# Tuning a nanobody against an archaeal thioredoxin

The surface of a small, compact protein mixes greasy, polar and charged groups at close quarters. A binder has to cover the greasy ones while replacing the hydrogen bonds that the others lose as water leaves. Here the target is an archaeal thioredoxin and the binder is a nanobody (VHH). All structures and binding changes are computed, not measured.

Target sequence: MSRPVLTDFFATWCGPCKMQTPILEELKEKLGEQVEIRKVDVDQNMEAAMKYGIRVVPTLIIEKDGEVKEKLEGVTRADALEQLLKPLIEEE

Starting nanobody: QVQLQESGGGLVQPGGSLRLSCAASGDVRSIQAVGWYRQSPGKQRELVATISVHGFMYHVYSVKGRFTISRENAKNAWYLQMNSLKPEDTGVYYCHAIFRSGGSSWGQGTQVTVSS

Computed backbone of the complex, before any changes:
Amino acid sequence: MSRPVLTDFFATWCGPCKMQTPILEELKEKLGEQVEIRKVDVDQNMEAAMKYGIRVVPTLIIEKDGEVKEKLEGVTRADALEQLLKPLIEEE
Amino acid sequence: QVQLQESGGGLVQPGGSLRLSCAASGDVRSIQAVGWYRQSPGKQRELVATISVHGFMYHVYSVKGRFTISRENAKNAWYLQMNSLKPEDTGVYYCHAIFRSGGSSWGQGTQVTVSS
């Protein structure tokens, strides 16, 4: 049973990246077990950042069944993320 | 420990371009990231863009697509390429280095004026 994965690529020197954290907490409260949320520090995980072509932080990657569905550069609001995740959650 | 010197400011017409330079000297290996900040008259200093030593970047929304931060490793230099300049981009632009150990260092600033 596959659920969408949302990965937050961030950096410790990135002030706006800190704004994304409470947004993801809000999203997790709403969607619960229907979504997996990961956080990746790009300076400590350069292989992961390279795999997804991450050049800008914050960047969110939404995946389902190993396929990238969305790549979102910049701080993204919870309502926008929910709209993108809901169809993926409802996929068989 | 780290000294930063900005250059490249000036007067330019709306729609024009400028390239700011920030040269670092001293203990430059301690730098984790360099950012550009700007201060418009009567306003607080605000972040414009940042680039890490590994090349990861951030640009504030108002300059996304118009400004590009970059670095030149061989020269210990950082650049802000500013295209499609608008009057609201007017201000003093500061280079700011963030260190791995914590702390930071500021340059003295360079004036950018966008006026017809």
């Amino acid at each position: 049973m596959s659920r969408p994965v949302l990965t937050d690529f961030f950096a410790t020197w990135c002030g706006p990246c800190k704004m994304q954290t409470p947004i993801l907490e809000e999203l997790k409260e709403k969607l619960g077990e229907q979504v997996e949320i990961r956080k990746v520090d790009v300076d400590q995980n350069m292989e992961a950042a390279m795999k997804y072509g991450i050049r800008v932080v914050p960047t969110l990657i939404i995946e389902k069944d190993g396929e990238v569905k969305e790549k979102l550069e910049g701080v993204t609001r919870a309502d926008a993320l929910e709209q993108l995740l809901k169809p993926l959650i409802e996929e068989e | 420990q780290v000294q930063l010197q900005e250059s490249g400011g000036g007067l330019v017409q709306p729609g024009g371009s400028l390239r700011l330079s920030c040269a670092a000297s001293g203990d430059v290996r301690s730098i984790q990231a360099v950012g550009w900040y700007r201060q418009s008259p009567g306003k607080q200093r605000e972040l414009v863009a940042t680039i890490s030593v590994h090349g990861f970047m951030y640009h504030v929304y108002s300059v996304k697509g118009r400004f590009t931060i970059s670095r030149e490793n061989a020269k210990n230099a950082w650049y802000l390429q500013m295209n499609s300049l608008k009057p609201e981009d007017t201000g003093v632009y500061y280079c700011h280095a963030i260190f791995r150990s914590g702390g930071s260092s500021w340059g003295q600033g360079t004036q950018v004026t966008v006026s017809s």

Numbering is sequential along each chain and follows no antibody scheme. Each round makes substitutions in the baseline, the best design so far, and they are dropped unless said to carry forward.

## Round 1: Q32E/F56H

The binder's Gln32 lies in CDR1 and Phe56 in CDR2. Neither has known contacts, since the starting design cannot be placed reliably on the target. Under Q32E/F56H, predicted affinity goes down. The variant has no dependable pose either, so contacts cannot explain the drop.

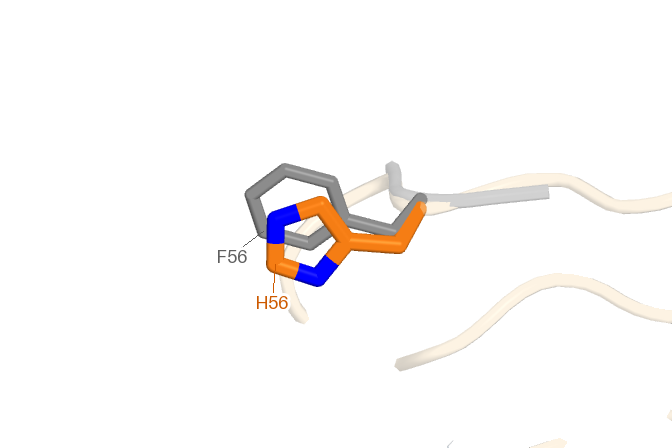
Close-up of F56H, with no target residue near enough to draw; in all close-ups the old side chain is gray, the new one orange and target residues blue. In every panel, a dashed line is a polar contact in that particular model; the description keeps to bonds found in a majority of the models.

## Round 2: T50P/Y58F

The binder's Thr50 and Tyr58, both in CDR2, also lack assigned partners. The binder is modified through T50P/Y58F, and its predicted affinity falls. Its placement remains uncertain. Proline may strain the backbone, but its effect cannot be separated from the loss of the tyrosine hydroxyl.

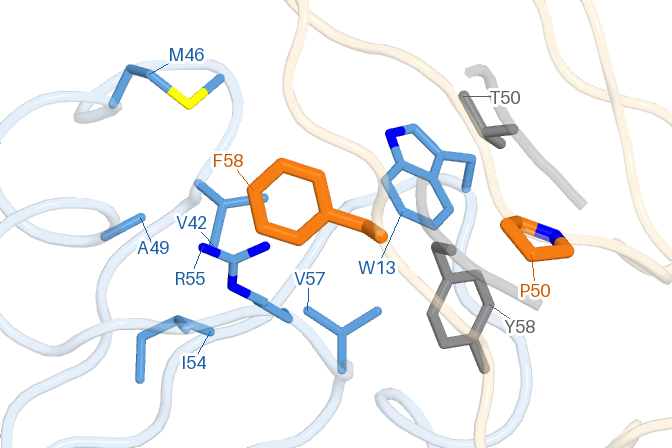
Y58F and T50P, with the old binder laid onto the new pose, near target residues including Trp13, Val42 and Ile54.

## Round 3: G55L/M57E

The binder's Gly55 and Met57 sit in CDR2, again without known contacts. After G55L/M57E, the binder is predicted to bind much tighter, and both substitutions carry forward.

A credible pose emerges. The binder's Glu57 makes backbone-to-backbone hydrogen bonds with target Arg55 and Val57, plus a salt bridge with Arg55, which Leu55 only grazes. The acid may help align CDR2 along this target loop, although the two changes are not tested apart.

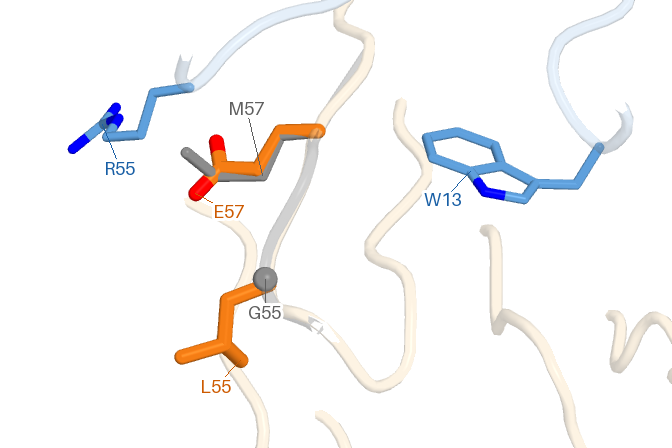
M57E and G55L beside target Trp13 and Arg55.

## Round 4: E57W/I98D

The binder's Glu57 holds the target loop at Arg55 and Val57, while Ile98 in CDR3 packs against target Trp13. If edited by E57W/I98D, the binder is expected to bind far less strongly. No reliable pose survives. Plausibly, tryptophan forfeits the salt bridge, while aspartate puts a charge where the target's indole ring had a greasy neighbor.

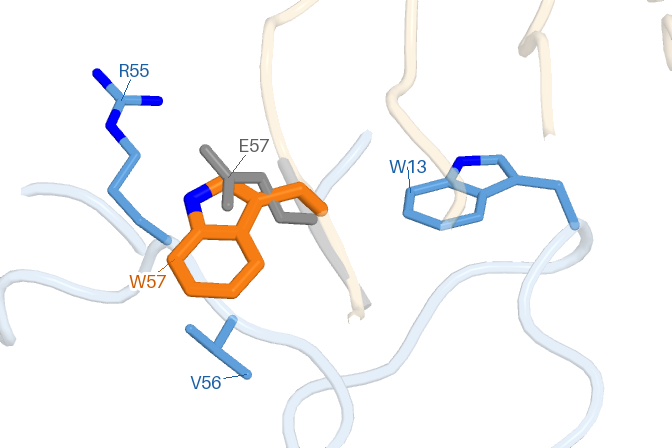
E57W near target Trp13, Arg55 and Val56.

## Round 5: E57N/Y58P

Next to the binder's Glu57 and its bonds to the target loop, Tyr58 rests on target Pro16. Due to E57N/Y58P, the modelled interaction is severely undermined. The binder can no longer be placed with confidence. Asparagine lacks the charge, and proline may distort the neighboring backbone that pairs with the target.

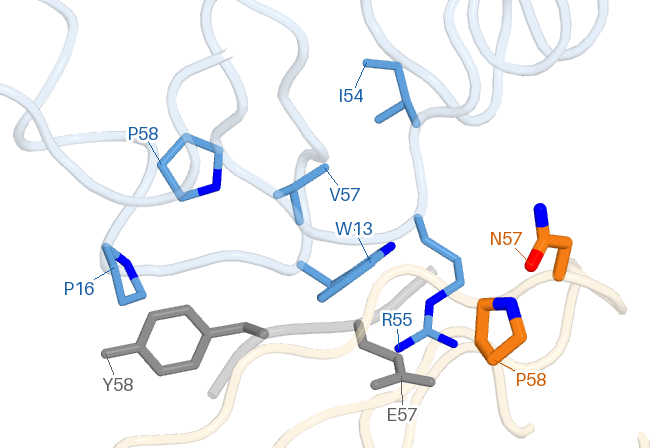
E57N and Y58P, laid onto the earlier pose, near target Trp13, Pro16, Arg55 and Val57.

## Round 6: Q32F/Y58V

The binder's Gln32 lies against target Trp13, and Tyr58 against target Pro16. Under Q32F/Y58V, predicted affinity goes down sharply. The pose becomes uncertain, leaving no contacts to read. A rigid ring may fit poorly where the flexible glutamine sits, or the branched valine may disturb CDR2.

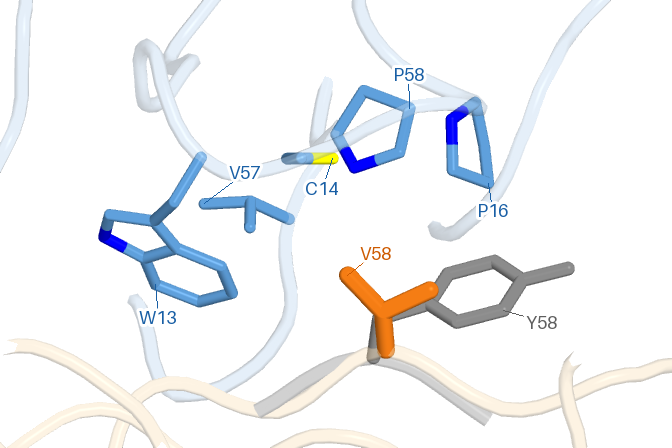
Y58V near target Trp13, Cys14, Pro16 and Val57.

## Round 7: H54N/L55G

In CDR2, the binder's His54 hydrogen-bonds to target Asp43 and packs against Asp43 and Met46, while Leu55 skims target Arg55. With H54N/L55G, predicted affinity rises, and this becomes the baseline.

Asn54 keeps the hydrogen bond and the Met46 contact with a smaller side chain. Gly55 still brushes Arg55 and may let the loop turn more easily. Since position 55 is back to its starting residue, Glu57 looks like the main source of the gain in round 3.

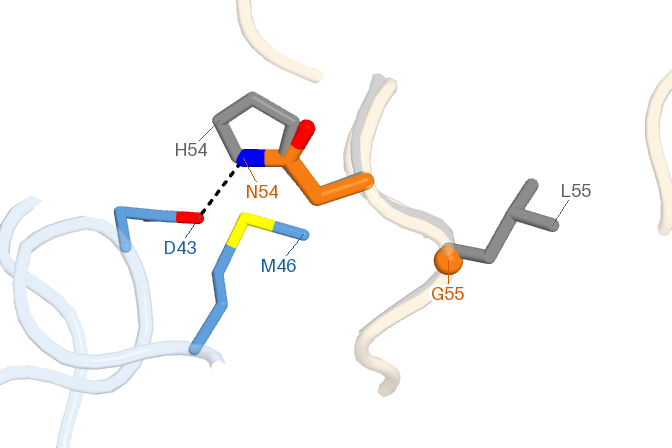
H54N and L55G beside target Asp43 and Met46.

## Round 8: S52G/S104E

The binder's Ser52 in CDR2 packs against target Trp13, while Ser104 in CDR3 has no lasting contact. After S52G/S104E, the binder is predicted to bind tighter, and both substitutions carry forward.

Gly52 only grazes Trp13, and Glu104 finds no steady partner. Removing a side chain may give the indole room to settle, but the contacts do not clearly explain the gain.

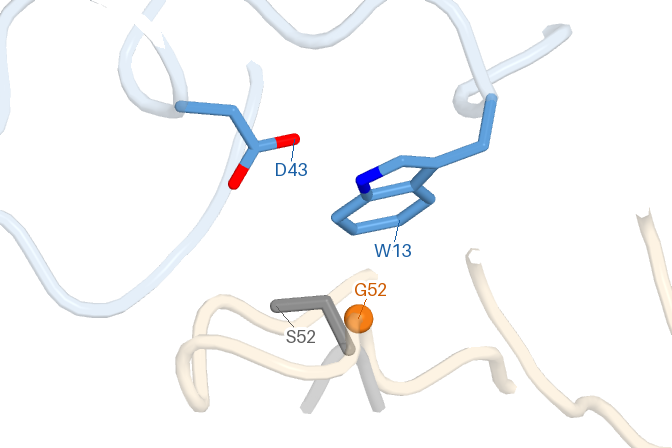
S52G near target Trp13 and Asp43.

## Round 9: F56L/Y58I

The binder's Phe56 nestles among target Trp13, Val42, Met46, Ala49, Ile54 and Arg55, and Tyr58 covers target Pro16. Edited by F56L/Y58I, the binder is expected to bind far less strongly. It has no trustworthy pose. Both replacements are hydrophobic, so shape probably matters: leucine may not fill the space taken by a flat ring.

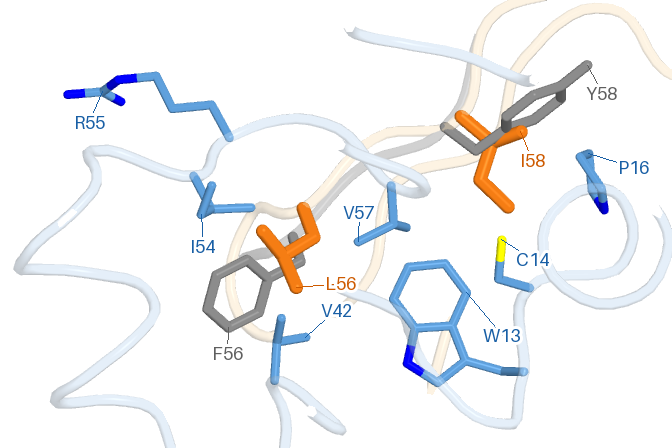
F56L and Y58I near target residues including Trp13, Pro16, Val42 and Ile54.

## Round 10: T50S/Y58H

The binder's Thr50 touches target Trp13, and Tyr58 touches target Pro16. Due to T50S/Y58H, the predicted interaction is greatly weakened.

The binder docks differently. Ser50 grazes target Met19, while His58 packs against target Ile23, Arg77 and Ala78 and hydrogen-bonds to Glu26. Less nonpolar surface at the two positions may loosen the original pose, and the new contacts apparently do not compensate.

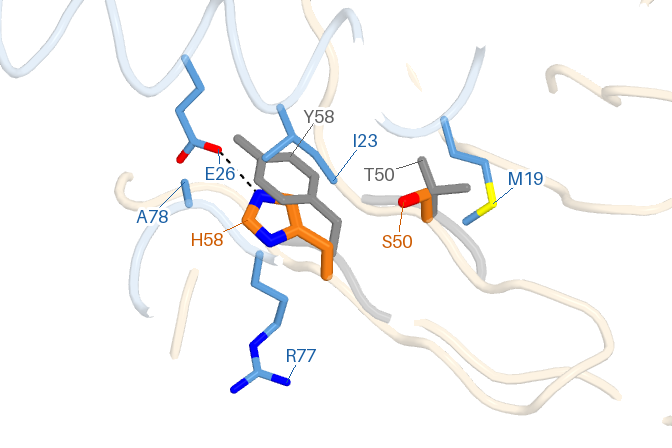
Y58H and T50S, with the old binder laid onto the new pose, near target Met19, Ile23, Glu26, Arg77 and Ala78.

## Round 11: Q32E/E57M

In the current baseline, the binder's Gln32 hydrogen-bonds to target Thr12 and packs against Trp13. Glu57 keeps its backbone bonds to target Arg55 and Val57, though the salt bridge no longer shows. Under Q32E/E57M, predicted affinity goes down steeply.

No dependable pose remains. Methionine could make the same backbone bonds, so the glutamate may contribute through broader attraction to Arg55. The new charge at position 32 may also cost something.

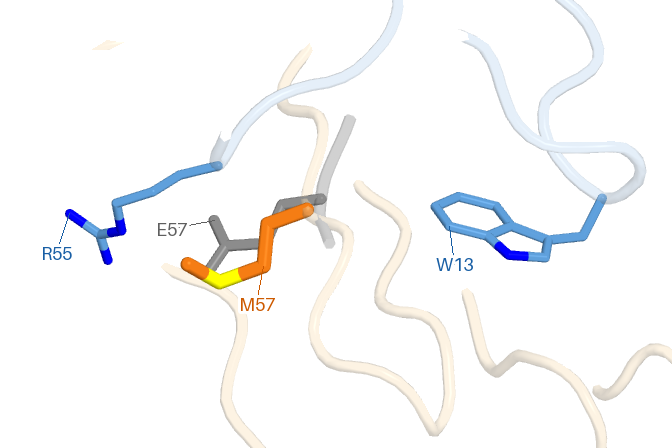
E57M, laid onto the earlier pose, near target Trp13 and Arg55.

## Round 12: T50I/I98V

The binder's Thr50 and Ile98 both press on target Trp13. The binder is modified through T50I/I98V, and its predicted affinity falls a long way. Its position on the target becomes uncertain. Adding bulk at one contact and trimming it at another may spoil a close fit around the indole.

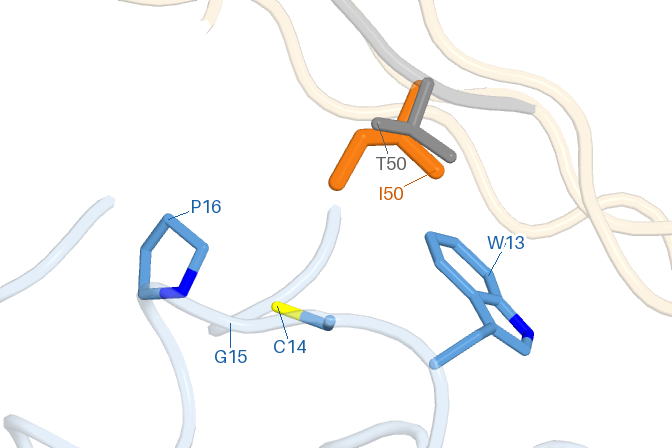
T50I, laid onto the earlier pose, near target Trp13, Cys14, Gly15 and Pro16.

## Round 13: Q32E/G52S

The binder's Gln32 contacts target Thr12 and Trp13, and Gly52 lightly touches Trp13. After Q32E/G52S, the binder is predicted to bind more loosely.

Both new residues pack against Trp13, but Glu32 loses the Thr12 hydrogen bond and sits near target Asp43. Repulsion between the acids is a likely cost, alongside any from restoring Ser52. Because a pose persists with Glu32 here, its loss in round 11 probably owes more to E57M.

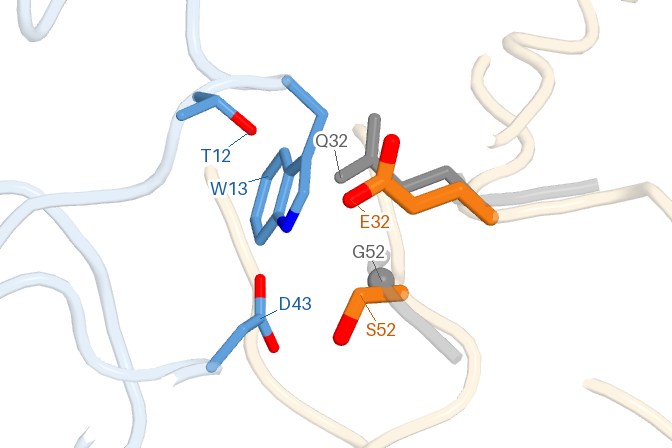
Q32E and G52S beside target Thr12, Trp13 and Asp43.

## Round 14: F56M/Y58F

The binder's Phe56 fills the hydrophobic patch around target Val42 and Ile54, while Tyr58 sits on target Pro16. If edited by F56M/Y58F, the binder is expected to bind much less strongly.

The pose shifts. Met56 touches only target Met46 and Met50, while Phe58 takes over most of the old Phe56 site. The binder's His59 now makes the backbone bonds to target Arg55 and Val57, and Gln32 loses its bond to target Thr12. CDR2 seems to slip by two residues, suggesting that the patch favors an aromatic ring even at the expense of other contacts.

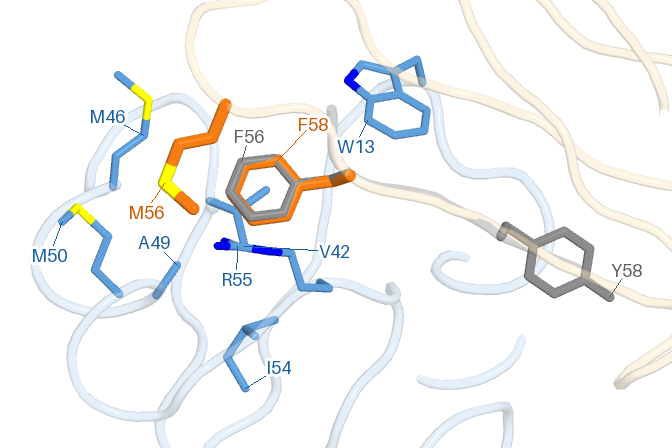
F56M and Y58F, with the old binder laid onto the new pose, near target residues including Trp13, Val42, Met46, Met50 and Ile54.

## Round 15: A33L/N54D

The binder's Ala33 in CDR1 packs against target Trp13, and Asn54 contacts target Asp43 and Met46. Due to A33L/N54D, the modelled interaction is badly undermined. No convincing pose is found. Leucine may crowd the indole, and aspartate would face Asp43 with a like charge and no amide hydrogen to donate.

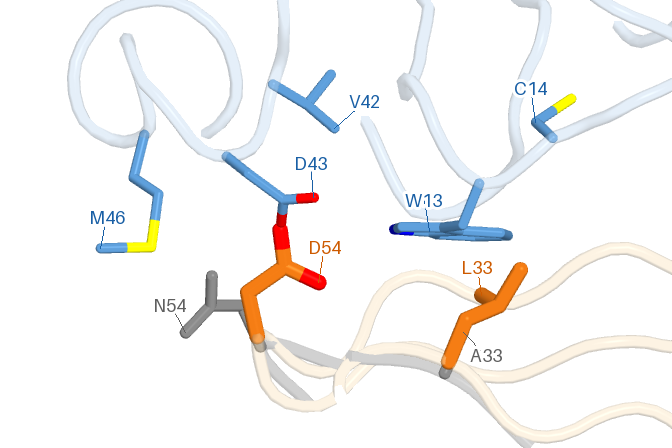
N54D and A33L, laid onto the earlier pose, near target Trp13, Val42, Asp43 and Met46.

## Round 16: A33S/Y58G

The binder's Ala33 touches target Trp13, and Tyr58 leans on target Pro16. Under A33S/Y58G, predicted affinity holds about steady, and the baseline stays.

Ser33 still packs against Trp13, while Gly58 only brushes target Trp13, Val56 and Val57. The binder's His59 gains packing against target Val56 and Glu73 and a backbone hydrogen bond with Val57. Glycine's flexibility may allow these contacts, offsetting the lost ring.

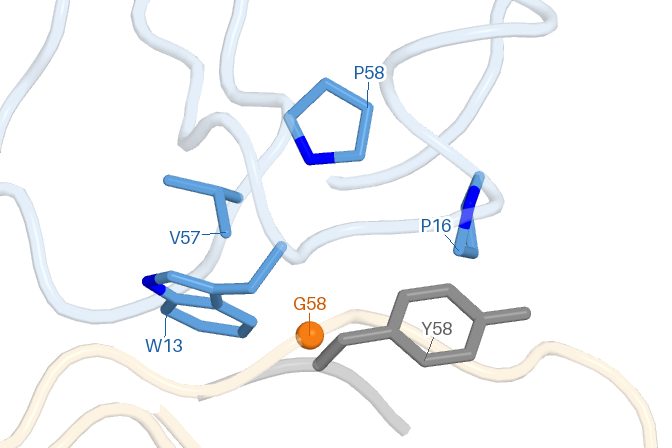
Y58G near target Trp13, Pro16, Val57 and Pro58.

## Round 17: G52A/Y58T

The binder's Gly52 skims target Trp13, and Tyr58 contacts target Pro16. With G52A/Y58T, predicted affinity falls sharply.

Ala52 packs against Trp13. Thr58 touches target Trp13, Cys14 and Val57 and hydrogen-bonds to the Val57 backbone, and the binder's His59 reaches target Val56. However, Gln32 loses its bond to target Thr12, and Asn54 leaves target Met46. The new packing may nudge the binder away from contacts that matter more.

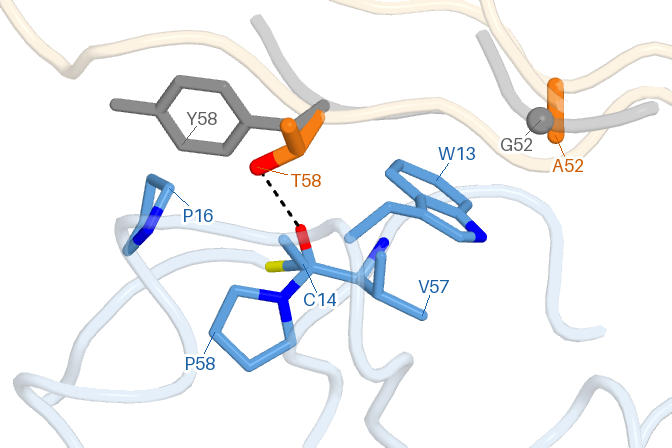
Y58T and G52A near target Trp13, Cys14, Pro16 and Val57.

## Round 18: N54R/Y58K

The binder's Asn54 hydrogen-bonds to target Asp43 and touches Met46, while Tyr58 lies on target Pro16. After N54R/Y58K, the binder is predicted to bind far more loosely. It cannot be placed reliably. Arginine could in principle pair with Asp43 but may be too long, and lysine brings a charge to a mostly nonpolar spot.

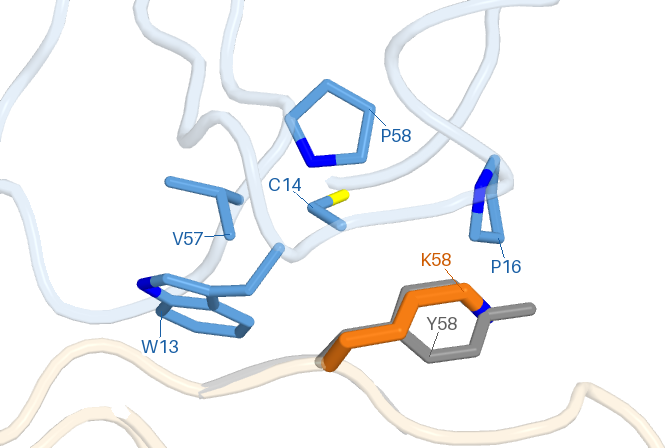
Y58K near target Trp13, Cys14, Pro16 and Val57.

## What this target wants

The best design comes from round 8 and differs from the start by S52G/H54N/M57E/S104E. It has a confidently modelled interface and is predicted to bind far better than the starting nanobody.

Best design: QVQLQESGGGLVQPGGSLRLSCAASGDVRSIQAVGWYRQSPGKQRELVATIGVNGFEYHVYSVKGRFTISRENAKNAWYLQMNSLKPEDTGVYYCHAIFRSGGESWGQGTQVTVSS

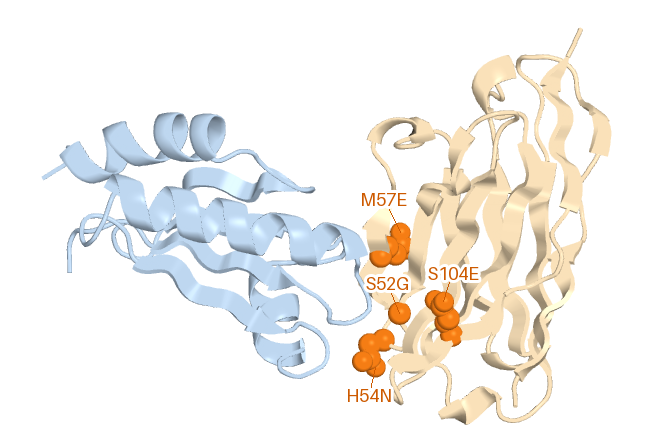
The whole final complex, with the target pale blue, the binder pale orange and side chains that differ from the start as orange spheres.

The predictions favor a snug, uncharged cradle for target Trp13, formed by the binder's Gln32, Ala33, Thr50, Phe56 and Ile98, with small residues at 33 and 52. They favor an aromatic ring at binder position 56 for the patch around target Val42, Met46, Ala49 and Ile54. Glutamate is preferred at binder position 57, where the backbone pairs with target Arg55 and Val57. Neutral amides suit binder positions 32 and 54, which hydrogen-bond to target Thr12 and Asp43. The binder's Tyr58 and framework Leu47 cover target Pro16, although glycine at 58 is tolerated alongside Ser33.

Because substitutions come in pairs, these preferences remain inferences. The predictions disfavor acids near target Asp43, added bulk or charge against Trp13, loss of the binder's Phe56 or Glu57, and changes that pull CDR2 out of register with the target loop.